# Designing a helical minibinder against a nucleotidyltransferase substrate binding protein

The binder covered a mostly helical surface of a nucleotidyltransferase substrate binding protein from Bacteroidota, where nonpolar side chains lay among acidic, basic and other polar residues.

Target sequence: MENEDIRWVQRFNNFNKALNSLGVAIEEFREDENDEIVKVGMIKFFEMTYELAWNTMKDYYENQGETGIQGSKDAIKLSFTRGLITDAQKWFDMVDSRKLSVHTYDEDTANEVAKDIVDTYYNLFIQLQTRLQLEKLSS

Starting binder sequence: MSKNDDEDDSVRLFSKFVSRVKKVVKIVLELLSDFDSSDDDDDGELFSSFFLSLIEFLLFALRESEKQAEEEEREQ

This is the structural model for those sequences.
Amino acid sequence: MENEDIRWVQRFNNFNKALNSLGVAIEEFREDENDEIVKVGMIKFFEMTYELAWNTMKDYYENQGETGIQGSKDAIKLSFTRGLITDAQKWFDMVDSRKLSVHTYDEDTANEVAKDIVDTYYNLFIQLQTRLQLEKLSS
Amino acid sequence: MSKNDDEDDSVRLFSKFVSRVKKVVKIVLELLSDFDSSDDDDDGELFSSFFLSLIEFLLFALRESEKQAEEEEREQ
Repeated sequence: MENEDIRWVQRFNNFNKALNSLGVAIEEFREDENDEIVKVGMIKFFEMTYELAWNTMKDYYENQGETGIQGSKDAIKLSFTRGLITDAQKWFDMVDSRKLSVHTYDEDTANEVAKDIVDTYYNLFIQLQTRLQLEKLSS
Repeated sequence: MSKNDDEDDSVRLFSKFVSRVKKVVKIVLELLSDFDSSDDDDDGELFSSFFLSLIEFLLFALRESEKQAEEEEREQ
């Protein structure tokens, strides 16, 4: 089976690697939530995982012939409409948190983003991973 | 010196801080070893920019922590 040559599968593999690193970073953060270095590191891994997530969605639908996906909101909207994801509002909240993540030098902002990553966004990435893994196996 | 800020506690806090930076760096290095890009794909540029930004932040944080430890030593 040579599905590794498909662009969305290649990006999905990179998404999986980033998501695994984010998971490890979350566990380190939970050991000491006041550790600024670990907190910023976790947020940086979230940023990378987020970028790979929506680009994987984009590649997945472009492989099916879709055109006009011009950003993360487009990819999320289409993914919700087609049933690749649920909880569209939580994914749109993630778009806002991604914008806020450039301000991690502000402790209150970093704490808010870190809490949302741990409480909500990591689980959304896991749900996406599970769904795309099923698509990979059925292709 | 103060009961709350003796030298052993400052050294212990700095060592813990360095240990956390090393832990994040380990995660980065493991991730880098997993990304064996054979071609110029879009993710290679994403990872390069991300890793450079993260490494620069970690090096800055280490330097600031080292400066703080040195200042506490000299103020004794």

The 76-residue binder laid two helices over target I37, V38, F45, M48 and L52. Its first helix also met the target's acidic E28, E31 and D35, and its second reached target R11 and N14. All structures and outcomes here came from computational prediction of the interface, and none was measured. Every substitution was made in the binder, and each trial was compared with the baseline, the best design up to that point.

## 1. I27Y

I27Y was predicted to bind worse than the starting design. Binder I27 had nestled against target S21, V24, A25 and F45, and the variant could not be placed reliably. Tyrosine was probably too bulky for a spot so close to the target helix.

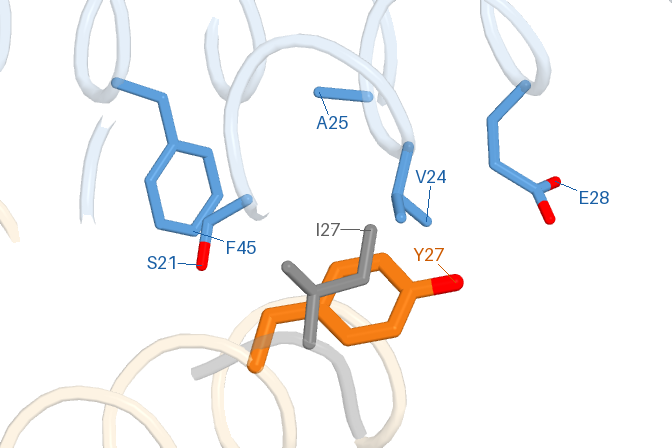
I27Y beside target S21, V24, A25 and F45, with the old side chain gray, the new one orange and target residues blue. Each close-up shows one of several predicted models, with close polar atoms joined by dashes; the discussion ignores those that don't recur across predictions.

## 2. V28I, L54R, L58M and A61P

Together, V28I, L54R, L58M and A61P reduced predicted binding, leaving no dependable pose. Binder V28 and L54 had rested on target F45, while binder A61 and, faintly, L58 had met target I37. A charge beside the aromatic ring or a proline within the second helix could each have been responsible.

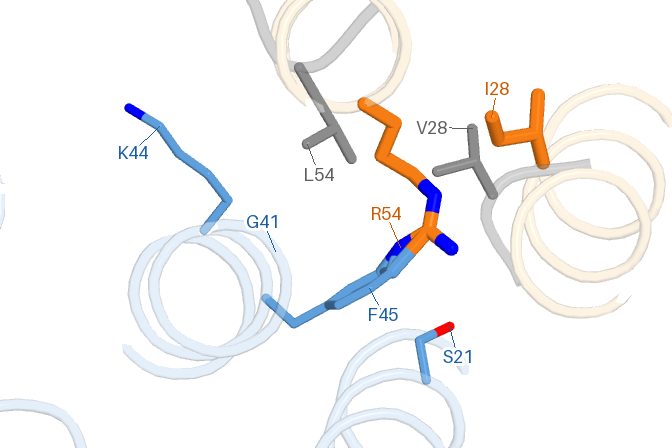
L54R and V28I with target S21, G41, K44 and F45.

## 3. F17I and L31I

F17I with L31I came out behind in the prediction. Binder F17 had covered target I37, and binder L31 had lain against target K17 and M48. The variant's placement was uncertain. Both positions stayed nonpolar, suggesting that shape or reach mattered at one or both.

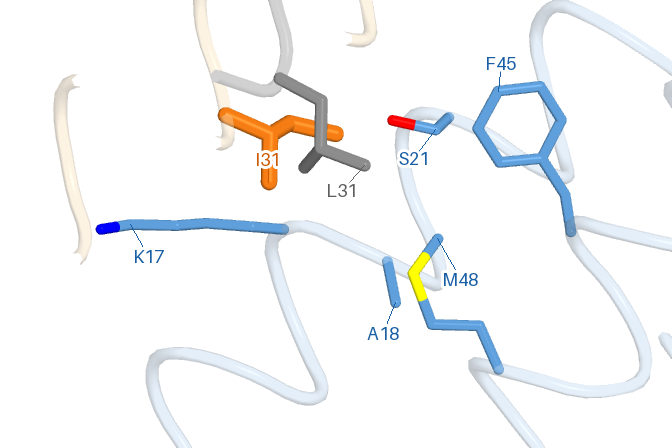
L31I among target K17, A18, S21, F45 and M48.

## 4. R20E and A61W

R20E and A61W left predicted binding essentially unchanged and were not kept. Binder R20 had formed salt bridges with target E31 and D35, whereas glutamate put a like charge near D35. Binder W61 kept alanine's contact with target I37 and added E36, while binder K23 gained a salt bridge to target D35. These gains may have offset the repulsion.

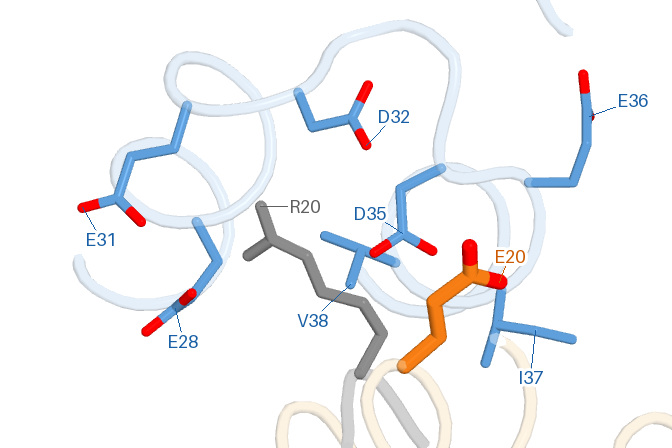
R20E near target E31, D32, D35, I37 and V38.

## 5. V24Y, V28K, D34Y and L46I

Predicted affinity fell with V24Y, V28K, D34Y and L46I, and no credible complex emerged. Tyrosine may have crowded target V38, where binder V24 had fitted, or lysine may have been poorly accommodated beside target F45. The trial did not separate the four effects.

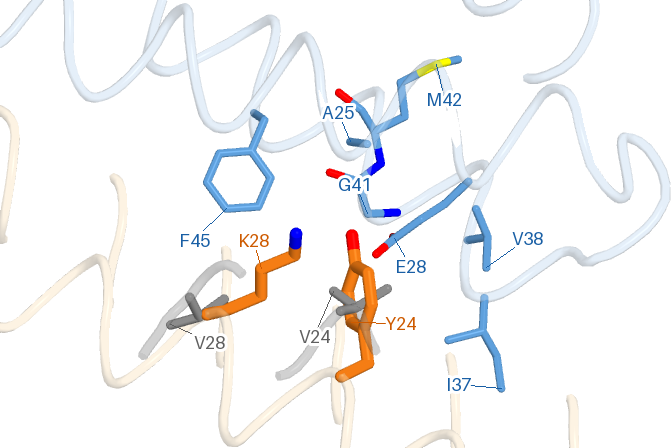
V24Y and V28K with target A25, I37, V38, G41 and F45.

## 6. L31K

L31K made the design less likely to bind, by the model. Leucine had lain against target K17 and M48, and the variant found no convincing pose. Lysine plausibly weakened that nonpolar packing while bringing a positive charge next to the target's own lysine.

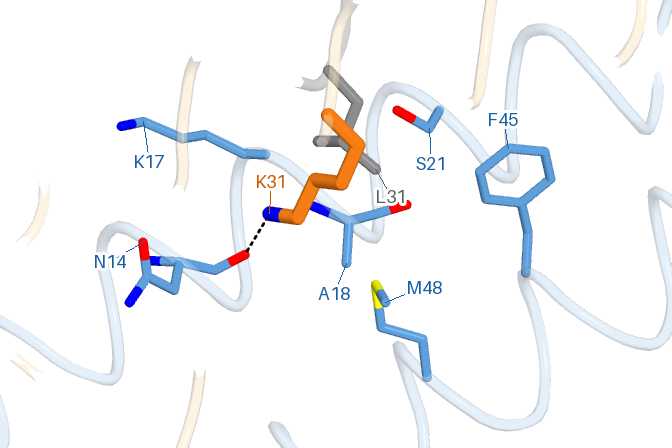
L31K beside target K17, A18, F45 and M48.

## 7. R20F

R20F lowered predicted affinity, and the binder's position became uncertain. Phenylalanine could not replace arginine's salt bridges with target E31 and D35. Since glutamate had been tolerated alongside A61W, the likelier problem was a nonpolar ring at this acidic edge, more than the loss of positive charge.

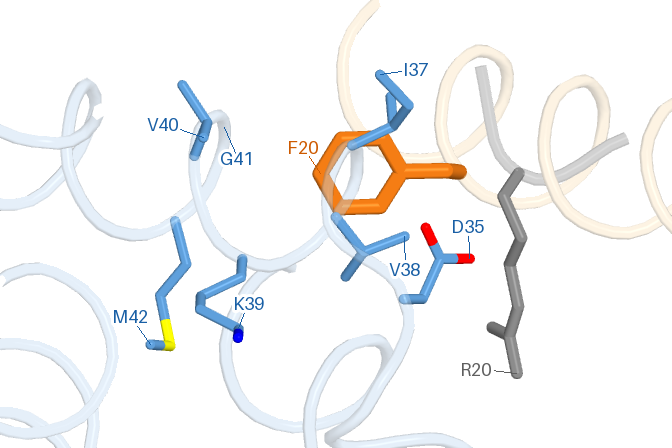
R20F, with the variant laid onto the earlier design's pose, near target D35, I37 and V38.

## 8. I27A and D34P

The variant carrying I27A and D34P was predicted to bind worse and had no trustworthy pose. Alanine may have left a gap against target V24 and F45. Alternatively, proline may have distorted the end of the first helix, where binder D34 had made a backbone hydrogen bond with target K17.

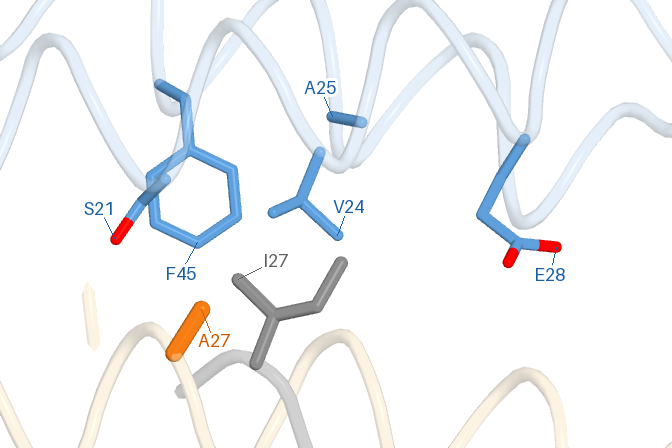
I27A facing target S21, V24, A25 and F45.

## 9. F17L, L46I, F50Y and L54N

F17L, L46I, F50Y and L54N together came out behind in the prediction. Binder F50 and L54 had both pressed against target K44 and F45, so added polarity there may have been costly. Without a reliable structure for the variant, no single cause could be assigned.

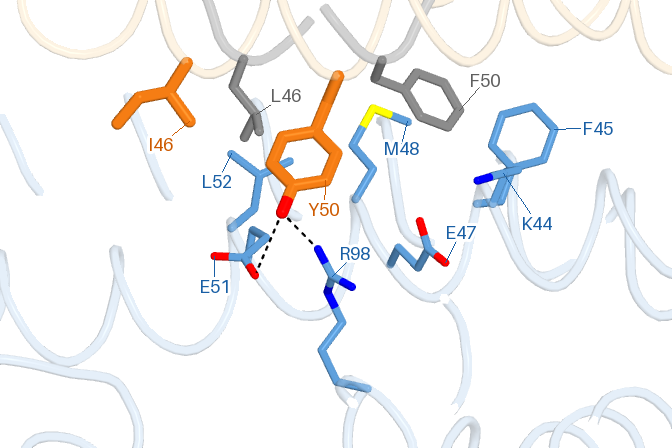
F50Y and L46I with target K44, F45, M48, E51 and L52.

## 10. F47Y and F57L

Predicted binding was reduced by F47Y with F57L. Binder F47 had contacted target N14, M48 and L52, and binder F57 had covered target I37 and V40. A buried hydroxyl or the smaller leucine might explain the result, but the new pose was too uncertain to tell.

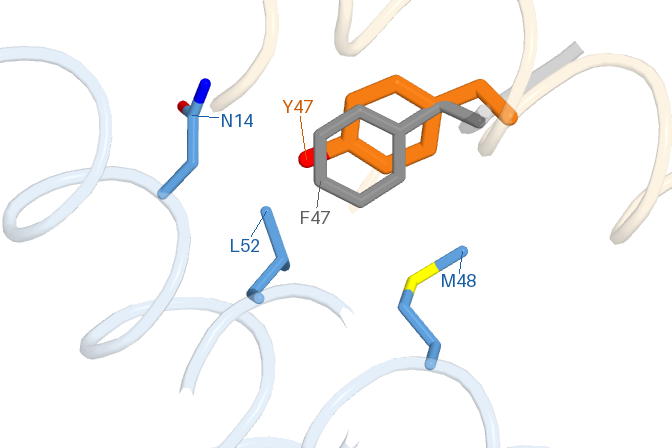
F47Y next to target N14, M48 and L52.

## 11. L46I and E64H

With L46I and E64H, the design was predicted to bind far better and became the baseline. Binder I46 kept leucine's contacts with target E51 and L52 and added M48. Elsewhere, binder S53 gained packing against target K44, and binder K23 lost packing against target E28.

Position 64 had no consistent target contact before or after. A better fit of the β-branched isoleucine was therefore a plausible explanation, although neither substitution was tested alone. In trials 5 and 9, the accompanying substitutions may have masked any benefit of L46I.

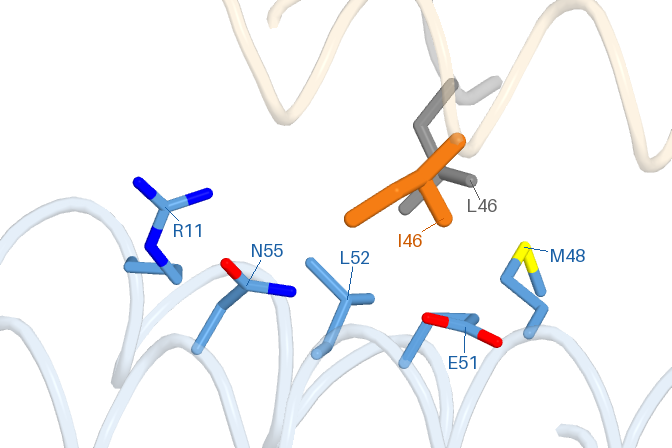
L46I among target R11, M48, E51, L52 and N55.

## 12. D40G and F50S

Predicted affinity fell sharply with D40G and F50S, and the binder could no longer be placed with confidence. Binder D40, in the loop, had made no lasting contact, whereas binder F50 had spanned target K44, F45 and M48. Losing that ring was the likelier cause, though glycine could also have loosened the loop.

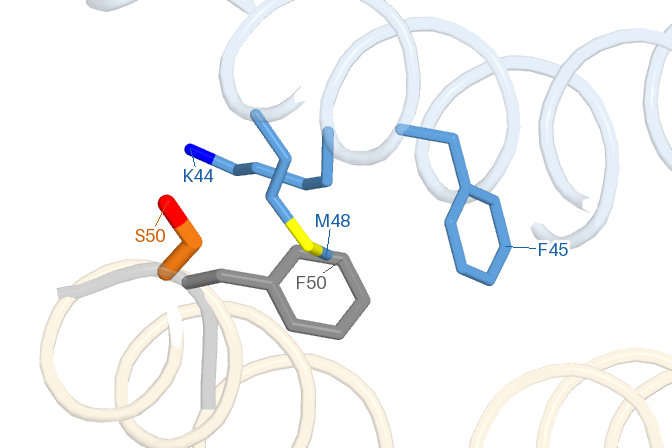
F50S opposite target K44, F45 and M48.

## 13. D42P

D42P was less likely to bind than the baseline, by the model. Binder D42, early in the second helix, had formed salt bridges with target R7 and R11. Proline only grazed R11, and binder I46 lost contact with target M48. The substitution apparently gave up interactions without supplying replacements.

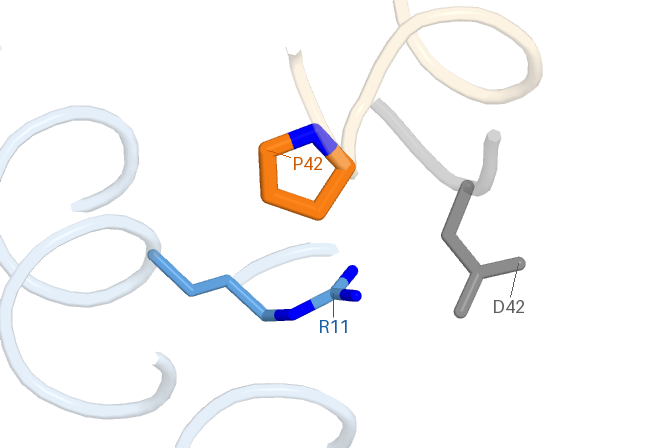
D42P near target R11, with the old binder laid onto the new pose.

## 14. D43N and F57I

D43N with F57I reduced predicted binding. Binder D43's salt bridge to target R11 and hydrogen bond to target N14 gave way to a hydrogen bond with R11. At binder position 57, isoleucine kept target V40 but traded I37 for K44. Either the lost charge pairing or the lost aromatic cover could have mattered.

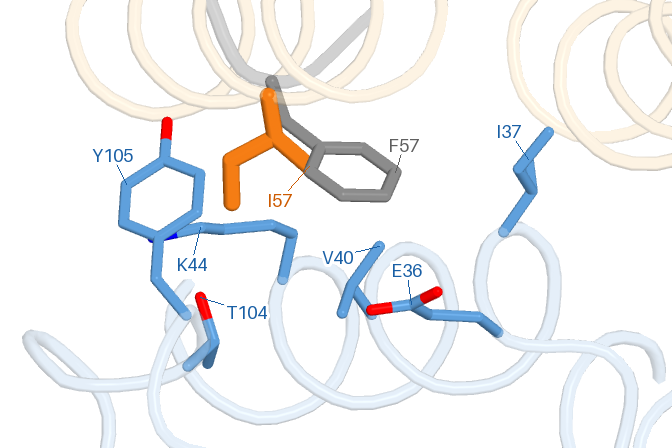
F57I with target E36, I37, V40 and K44.

## 15. D42L

D42L improved predicted binding and was carried forward. Leucine exchanged the salt bridges for packing against target R7, Q10 and R11, presumably along the nonpolar stems of those long side chains. Contacts also shifted farther away: binder L54 and F57 gained target K44, while binder V28 drew back from target F45. Set beside D42P, this suggested that the charge was dispensable when packing took its place.

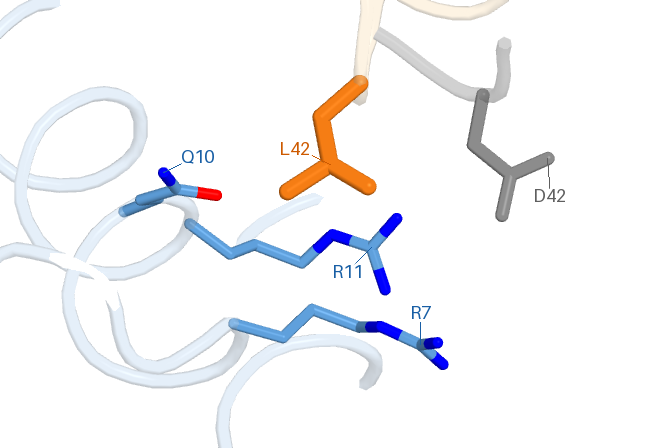
D42L beside target R7, Q10 and R11, with the old binder laid onto the new pose.

## 16. F35K and I46V

F35K and I46V came out behind the new baseline in the prediction. Binder F35 had leaned on target K17, which lysine hardly reached, perhaps because of like-charge repulsion. Valine retained isoleucine's partners, but binder F47 lost target L52. Looser packing at either site was a possible cause.

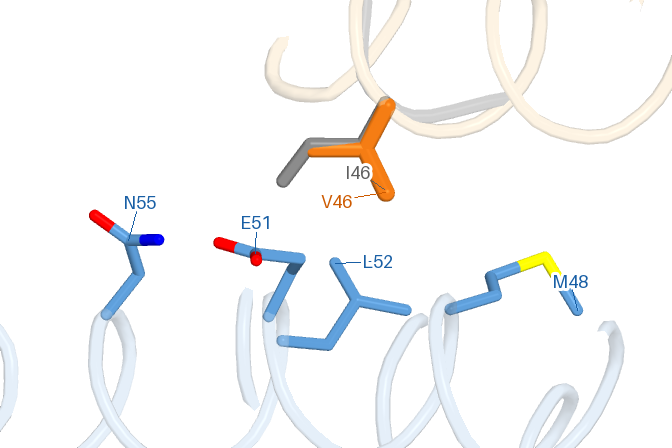
I46V against target M48, E51, L52 and N55.

## 17. E7A, R20N, K22A and V28A

Predicted affinity rose with E7A, R20N, K22A and V28A, and all four entered the baseline. Binder N20 replaced arginine's salt bridge to target D35 with a hydrogen bond and added packing against target V38. Binder K16 and K23 gained salt bridges to target D32 and E28, respectively.

Binder positions 7 and 22 had no steady partners, and position 28 only brushed target F45 before and after. The compact, polar asparagine may have let the helix settle along the acidic edge, but its contribution was not isolated.

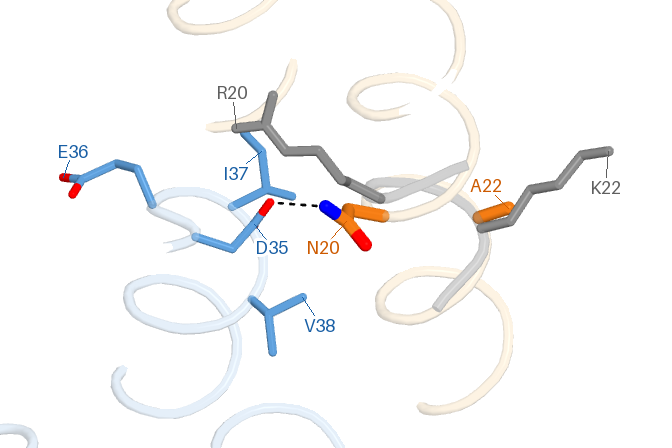
R20N and K22A with target D35, E36, I37 and V38.

## 18. A28F, L31H, I46A and F57V

A28F, L31H, I46A and F57V made the design far less likely to bind, by the model, and no reliable pose remained. Binder L31 had been surrounded by target K17, A18, S21, F45 and M48, a site probably ill suited to polar histidine. Shrinking binder I46 and F57 or enlarging A28 could also have disrupted the fit.

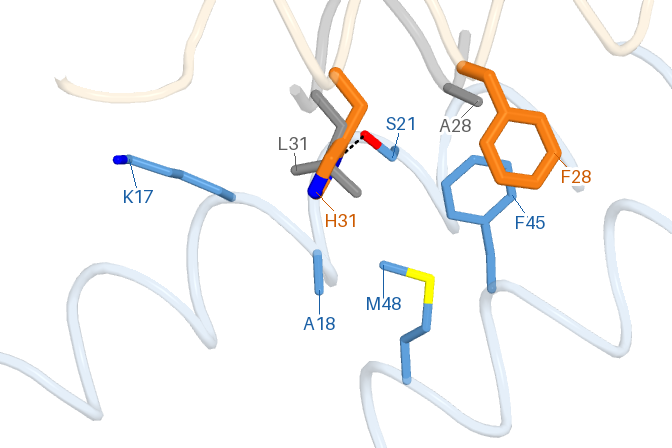
L31H and A28F near target K17, A18, S21, F45 and M48.

## 19. I55R and E56D

I55R with E56D came out about level in the prediction, so the baseline stood. Neither second-helix position consistently touched the target before or after, which probably explained the tolerance. Binder L31 lost contact with target A18 at no evident cost.

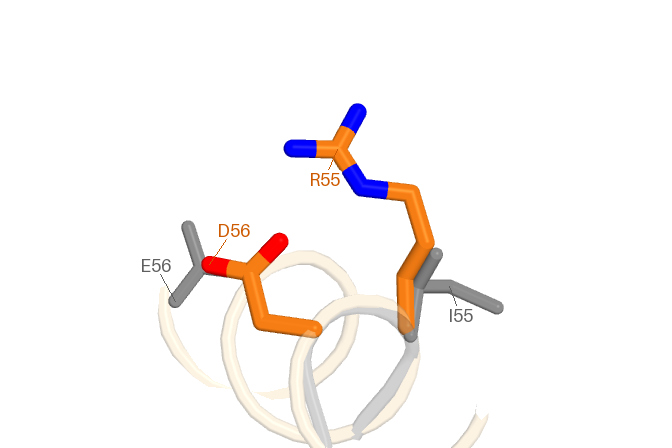
I55R and E56D, with no target residue close enough to be drawn.

## The final design

The best design came from trial 17 and carried E7A, R20N, K22A, V28A, D42L, L46I and E64H. It was predicted to bind far better than the start, with a confidently modelled interface.

Final binder sequence: MSKNDDADDSVRLFSKFVSNVAKVVKIALELLSDFDSSDDDLDGEIFSSFFLSLIEFLLFALRHSEKQAEEEEREQ

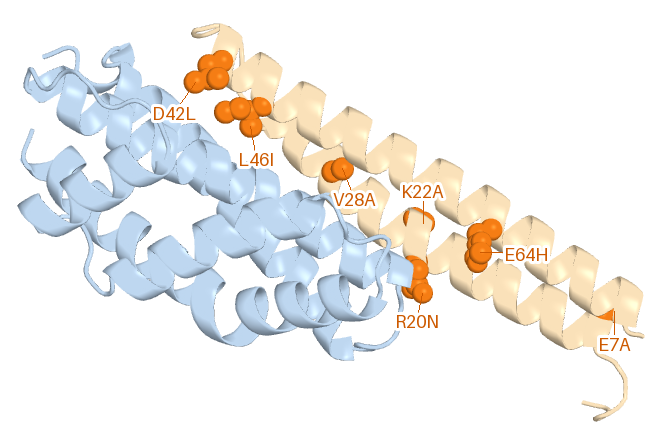
The whole final complex, with the target pale blue, the binder pale orange and side chains that differ from the start as orange spheres.

## What the predictions favored

The predictions favored closely fitted nonpolar side chains on both binder helices. Aliphatic I27 and L31 and aromatic F50 gathered around target F45, with the latter two also reaching target M48. Binder F17, V24 and F57 covered target I37. Isoleucine at binder position 46, against target E51 and L52, accompanied the largest gain, although it arrived with E64H.

Around this core, the favored design placed a small polar residue at position 20 beside target D35, lysines at 16 and 23 opposite target D32 and E28, and aspartate at 43 against target R11 and N14. Charge pairing was not always preferred: leucine outperformed aspartate at binder position 42 and ended up against target R11 and N55.

Single substitutions argued against tyrosine at binder position 27, lysine at 31, phenylalanine at 20 and proline at 42. Combined substitutions suggested, less directly, that the predictions also disfavored shrinking the main core side chains or making them polar.